Side-chain substitutions in a minibinder against PTS galactitol transporter subunit IIB

The surface covered by the binder comprised a glycine-rich loop, the helix rising from it, and a neighbouring, largely hydrophobic patch. It belonged to subunit IIB of a PTS galactitol transporter from the Terrabacteria group, and the binder was a helical miniprotein of 71 residues. All structures and effects on binding described here were computed, and none was measured in a laboratory.

Target sequence: MKTIVVACGGGVATSQTCAVKLADLLEKNGISPSEFRIEAININSMPQYEKVADIYVSICGEGEKEFDLPTFNGVPFITGMGAEEELQKILEEFRK

Starting binder sequence: SNGKLFEAMAYMVVKAFDDYLDNGKSKEEIKEEFKEEAEKKGVDMKDFKEFLKEAAKNSDEEVFKEFAEFF

In the starting model, Asp18 and Asp22 of the binder's first helix met the target between Gly10 and Thr14, where loop turned into helix. Binder Val14 and Phe17 rested on target Val75 and Ile78, respectively, while the binder's third helix ran past target Thr79, Gly80 and Met81. Each trial was made from, and compared with, the best design up to that point, called the template.

In trial 1, with N58L, the predicted hold of the binder on the target was essentially unchanged. Leucine lay against target Gly80 and Met81 just as asparagine had, which suggested that a more hydrophobic side chain offered little at this point on the third helix. The starting design remained the template.

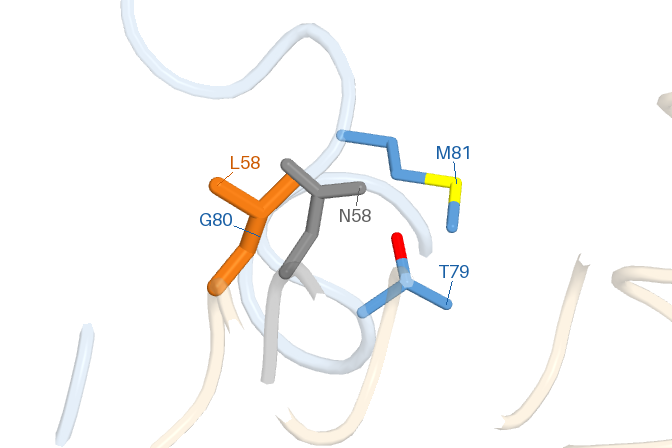
N58L beside target Thr79, Gly80 and Met81, with the old side chain in gray, the new one in orange and target residues in blue. The close-ups each come from a single predicted structure, whose polar contacts are dashed; the description keeps to bonds found in a majority of the models.

As a result of F17H and D18M in trial 2, predicted affinity increased. Binder Phe17 had touched target Thr14 and Ile78, whereas histidine lay against Thr14 and Thr17 and hydrogen-bonded to Thr14. Binder Met18 gave up the aspartate's hydrogen bonds to target Thr14 and packed against Cys8 and Gly10. A polar ring plausibly suited the threonines, and a flexible nonpolar chain the cysteine, but neither substitution was tested alone. Both entered the template.

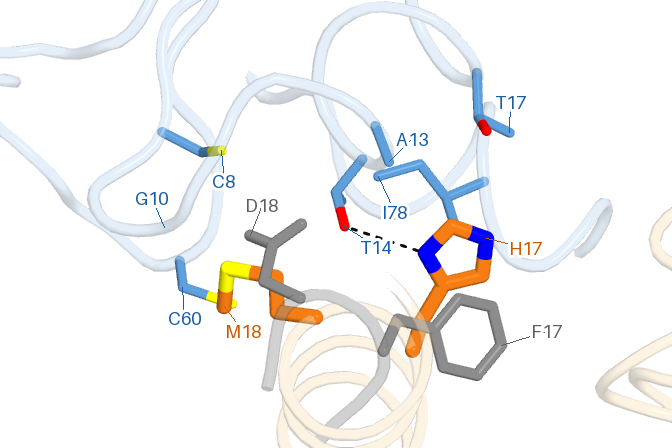
F17H and D18M with target Cys8, Gly10, Thr14, Thr17 and Ile78.

Computed affinity following E54F, in trial 3, turned out lower. Both side chains reached target Met81 from the third helix, but binder Asn58 lost contact with target Gly80. The ring thus found no new partner and may have disturbed the packing nearby. Glu54 was kept.

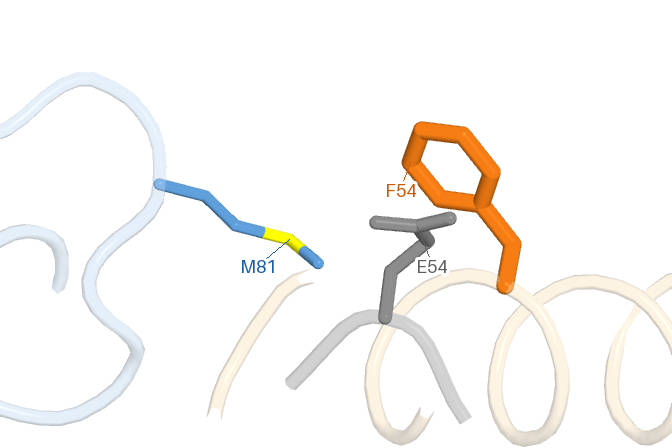
E54F next to target Met81.

With A10Y in trial 4, the modelled hold on the target loosened. The first-helix alanine had only grazed target Val75 and Thr79. Tyrosine packed against Val75 and Met81 and hydrogen-bonded to the Met81 backbone, while binder His17 gained contact with target Ile78. These additions did not explain the decline, and the substitution was discarded.

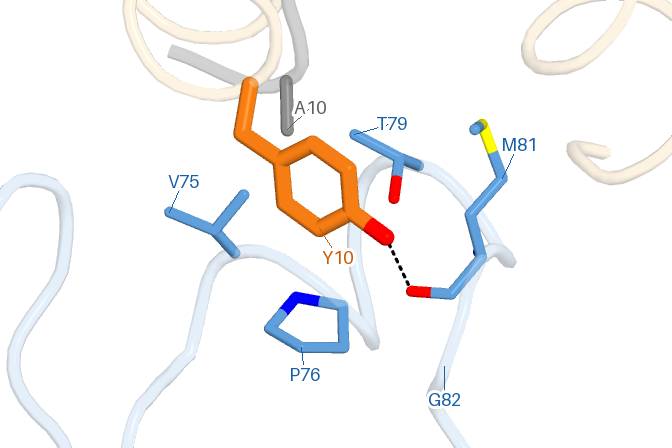
A10Y among target Val75, Pro76, Thr79 and Met81.

After D60G in trial 5, predicted affinity held about level. The binder's loop aspartate had scarcely reached target Lys21, and glycine made no consistent contact. Binder Val13 and Ser59 gained contact with target Thr79, and the Ser59 backbone bonded to target Lys21, while binder Glu61 left target Thr17. The aspartate appeared dispensable, but the template stayed as it was.

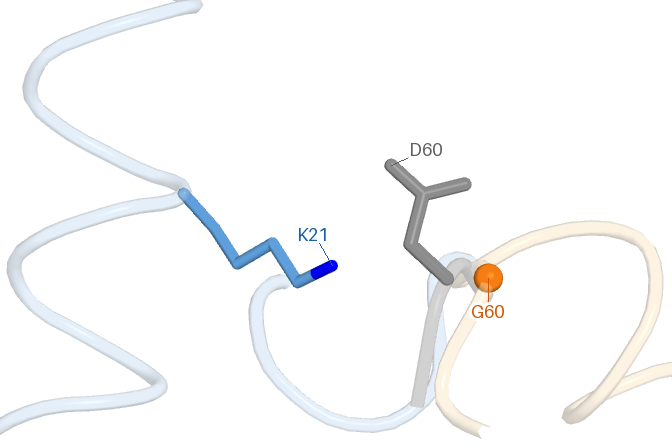
D60G near target Lys21.

Affinity following V14L, in trial 6, was computed to be lower. Valine had nestled against target Cys60, Val75 and Ile78. Leucine kept Val75 but exchanged the others for Ile59, and binder Tyr11 came against target Gly61. As both side chains were hydrophobic, the difference probably lay in shape, with the shorter, branched valine fitting better. It was retained.

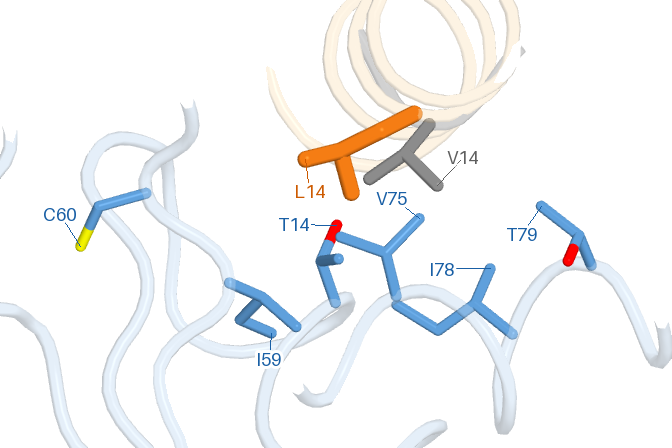
V14L with target Ile59, Cys60, Val75 and Ile78.

With D22H in trial 7, the predicted hold loosened sharply. Binder Asp22 had lain against target Gly11 and Ala13 and hydrogen-bonded to the Ala13 backbone; the variant could not be placed reliably and was dropped. Backbone NH groups at the start of a helix commonly welcome a negative charge, which a bulkier, mostly neutral histidine presumably could not supply.

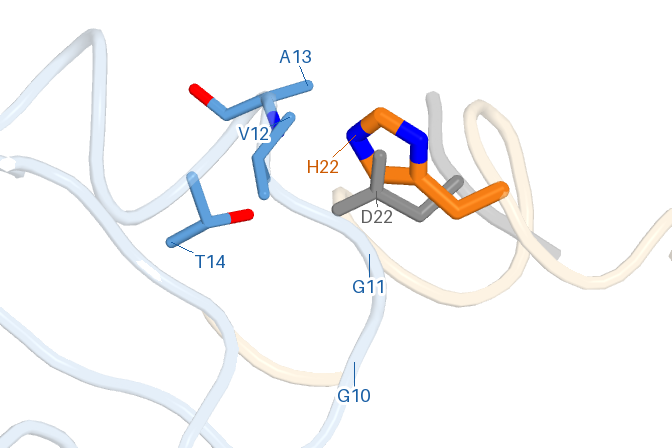
D22H, laid onto the template's pose, against target Gly10 to Thr14.

As a result of D22E in trial 8, modelled affinity decreased. Glutamate still touched target Gly11 and Ala13, but its hydrogen bonds went to the Gly11 backbone and to the backbone and side chain of Thr14, instead of to Ala13. Keeping the charge seemed to preserve the binding arrangement, although the extra methylene apparently fitted less well. Asp22 stayed.

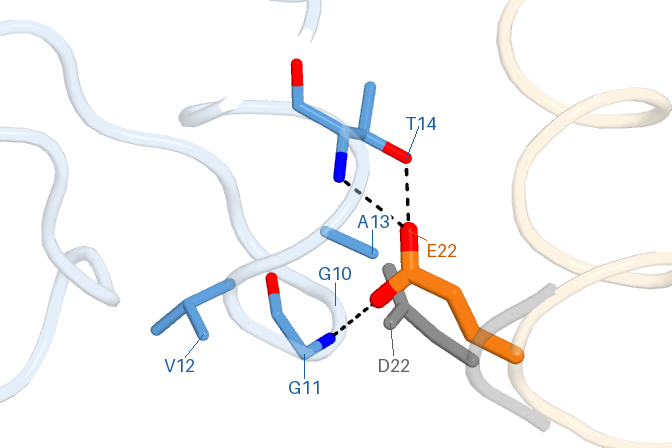
D22E alongside target Gly11, Val12, Ala13 and Thr14.

Predicted affinity following M18S and N58I, in trial 9, turned out far lower. In the template, binder Met18 had covered target Cys8 and Gly10, and binder Asn58 had met target Gly80 and Met81. The variant gave no dependable complex and was set aside. Serine may have been too short to replace the methionine's packing, although a cost from isoleucine could not be excluded.

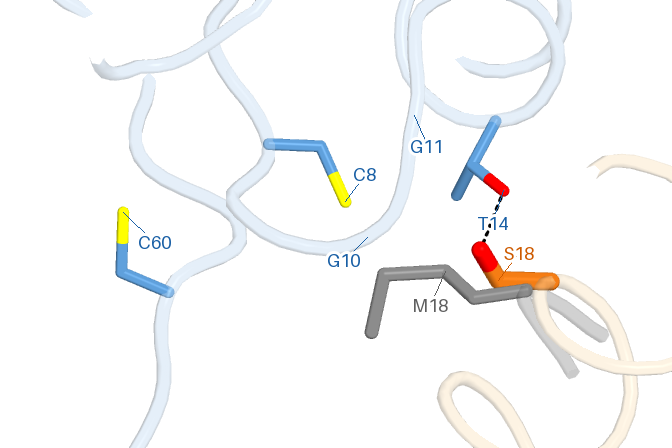
M18S near target Cys8, Gly10, Thr14 and Cys60.

With D22Y and F64E in trial 10, the computed hold weakened greatly, and the binder's position became uncertain. One substitution removed the carboxylate beside the backbone of target Ala13, and the other put a charge where the binder's fourth helix had rested on target Ile78. Either could have been damaging, and neither was kept.

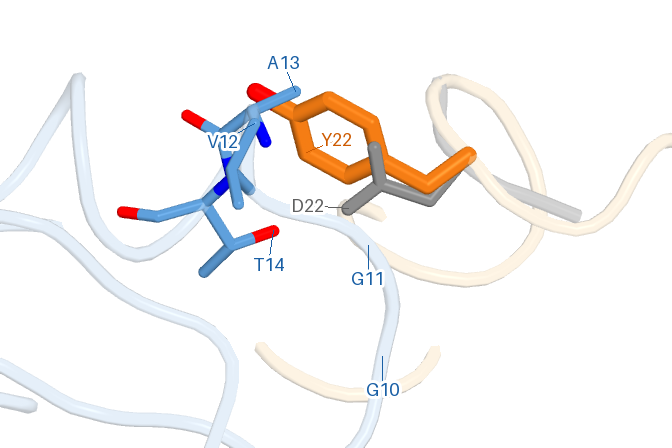
D22Y, superposed on the template's pose, with target Gly10 to Thr14.

As a result of H17W in trial 11, expected affinity fell. Tryptophan packed against target Thr17 and Ile78, and binder Phe64 gained contact with target Thr79, but the histidine's packing and hydrogen bond at target Thr14 disappeared. The larger ring apparently did not make up for that loss, and His17 remained.

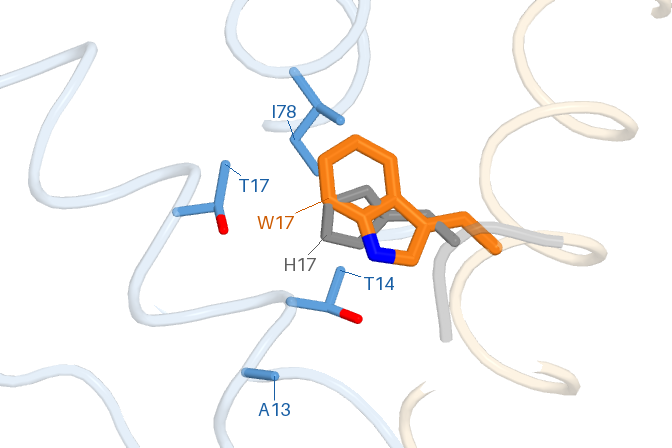
H17W among target Ala13, Thr14, Thr17 and Ile78.

Modelled affinity following H17N, in trial 12, proved much lower, with no trustworthy placement of the binder. Asparagine can form hydrogen bonds much as histidine does, so polarity alone seemed insufficient. The ring's reach and its packing against target Thr14 and Thr17 probably mattered too. The template was unchanged.

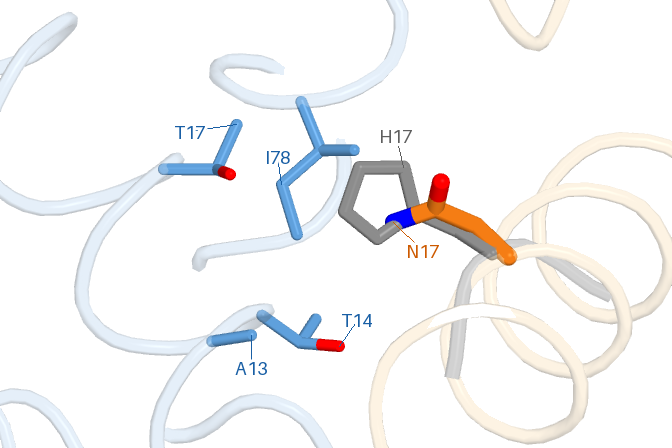
H17N with target Ala13, Thr14, Thr17 and Ile78.

With D60T and E61R in trial 13, the predicted hold slackened severely, and the variant, whose contacts could not be assigned, was discarded. Binder Asp60 had brushed target Lys21, and binder Glu61 had touched target Thr17. Removing both acids and adding a positive charge near the lysine may have caused repulsion. The earlier tolerance of D60G pointed toward the arginine, but did not show that threonine was harmless.

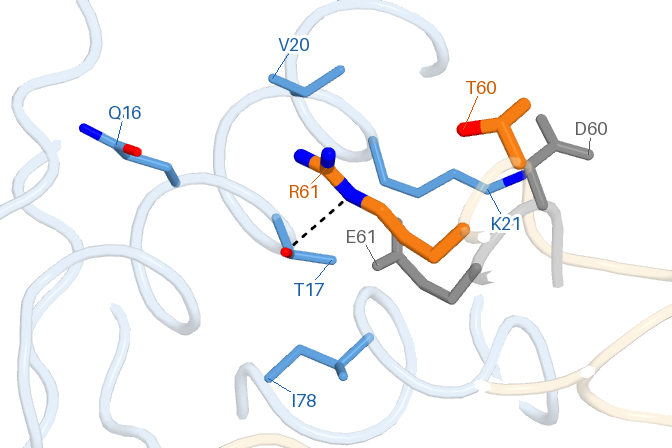
D60T and E61R near target Gln16, Thr17, Val20 and Lys21.

As a result of Y11R in trial 14, computed affinity rose. The first-helix tyrosine had leaned on target Cys60, whereas arginine hydrogen-bonded to the backbone of target Ile59 and lay against Val75. Binder Glu7 also gained a hydrogen bond to target Asn73, while binder Val14 lost contact with target Cys60. Arginine's long aliphatic stem and hydrogen-donating tip plausibly suited this mix of nonpolar surface and exposed backbone. It joined the template.

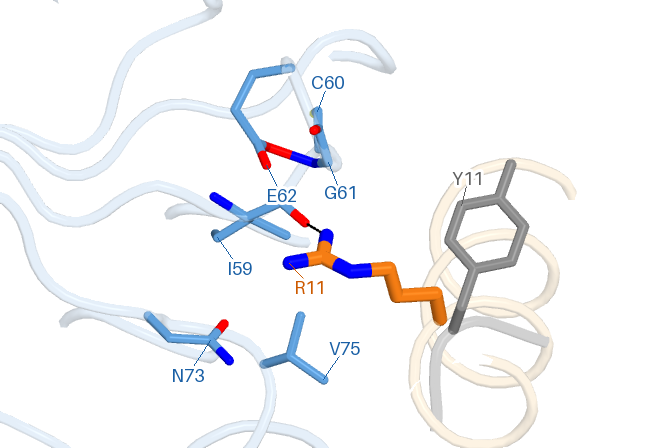
Y11R with target Ile59, Cys60, Gly61, Asn73 and Val75.

Affinity following D22F and N58I, in trial 15, was predicted to be far lower. In the template, binder Asp22 bonded to the backbone of target Ala13 and Thr14 and to the Thr14 hydroxyl, which a phenyl ring could not do. No reliable complex emerged, so the effect of isoleucine at target Gly80 and Met81 was unknown. Losing the aspartate was the likelier cause, given the single substitutions there, although N58I was never tested alone. Neither was carried forward.

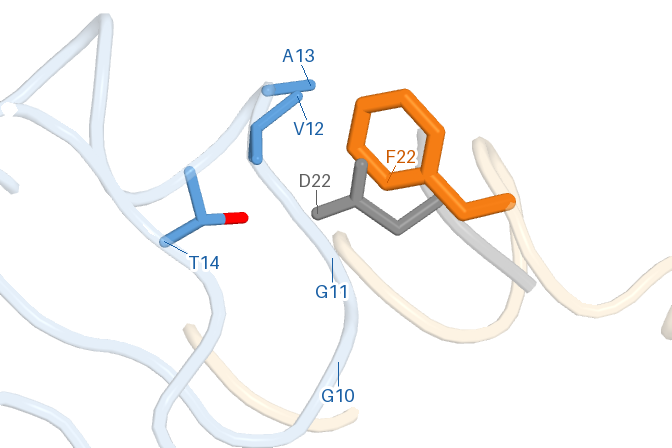
D22F, overlaid on the template's pose, beside target Gly10 to Thr14.

With N23Y in trial 16, the modelled hold loosened greatly. The first-helix asparagine had only skimmed target Gly10, whereas tyrosine packed against it, and binder Glu61 gained contact with target Lys21. The contacts did not account for so large a decline, and Asn23 was retained.

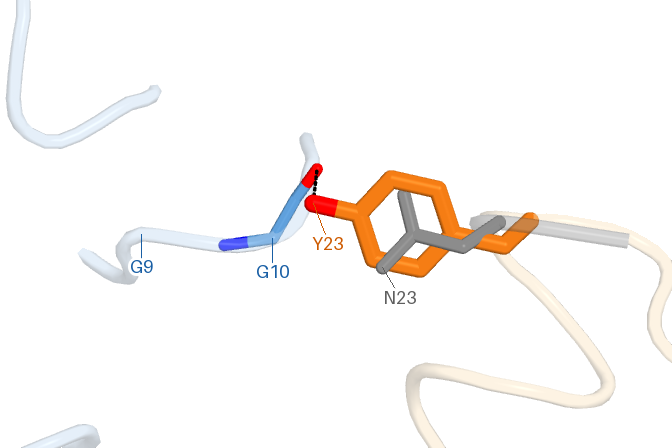
N23Y next to target Gly9 and Gly10.

As a result of L21Y, N58A and E61L in trial 17, predicted affinity increased. Binder Tyr21, like the leucine before it, hardly met target Ala13, and binder Ala58 kept target Gly80 but released Met81. Binder Leu61 rested on target Lys21, perhaps favoured by its aliphatic stem, whereas glutamate had touched Thr17. New hydrogen bonds joined binder His17 to target Thr17, binder Asp22 to the target Val12 backbone, and the binder Ser59 backbone to target Lys21. Those from binder Glu7 to target Asn73 and from binder Ser59 to the target Ile78 backbone were lost. The three substitutions were adopted together, and none could be credited separately.

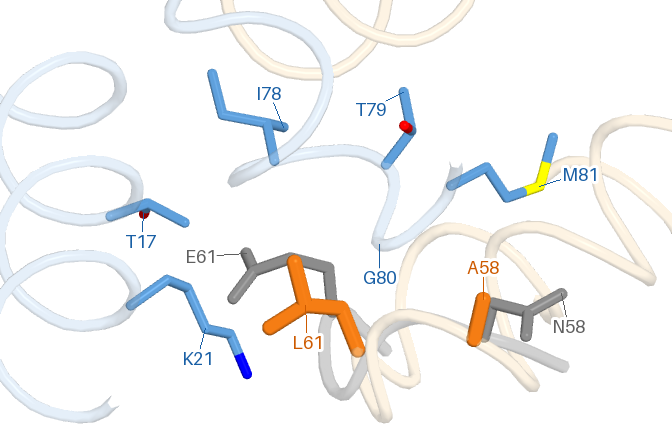
N58A and E61L with target Thr17, Lys21, Gly80 and Met81.

This last variant was the best design overall. It carried Y11R, F17H, D18M, L21Y, N58A and E61L, had a confidently modelled interface, and was predicted to bind far better than the starting design.

Final binder sequence: SNGKLFEAMARMVVKAHMDYYDNGKSKEEIKEEFKEEAEKKGVDMKDFKEFLKEAAKASDLEVFKEFAEFF

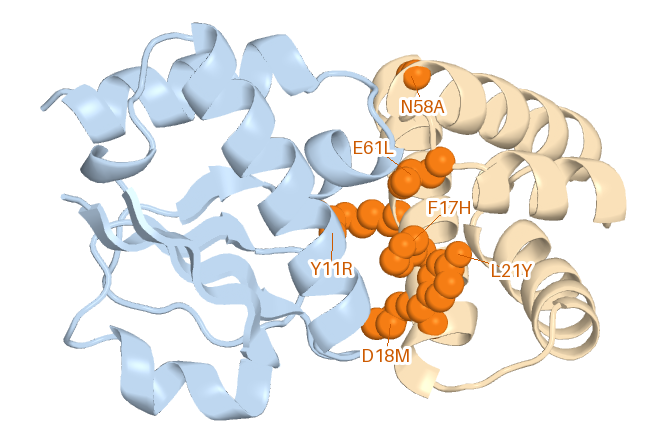
The whole final complex, with the target in pale blue, the binder in pale orange and side chains that differ from the start as orange spheres.

Taken together, the predictions favoured a binder anchored by its first helix. The clearest preference was for a short carboxylate, binder Asp22, against the target backbone from Val12 to Thr14. Binder position 17 was best served by histidine, which both packed against and bonded to target Thr14 and Thr17, and position 14 by a compact valine on target Val75 and Ile78. Arginine was preferred to tyrosine at binder position 11, although in the final model it lay on target Gly61 without its earlier backbone bond. Binder Met18 over target Cys8 and Gly10, and binder Tyr21, Ala58 and Leu61, were favoured only in combinations. Binder Phe6 and Phe51 on target Met81, and binder Phe64 on target Ile78, added hydrophobic cover but were not tested individually.

The predictions argued against lengthening binder Asp22 or replacing it with a ring, against tryptophan or asparagine at position 17, and against leucine at 14. Less certainly, they disfavoured serine at 18, isoleucine at 58, an acid at 64 and a positive charge near target Lys21. They also discouraged large aromatic side chains at binder positions 10, 23 and 54, even where these added contact with the target.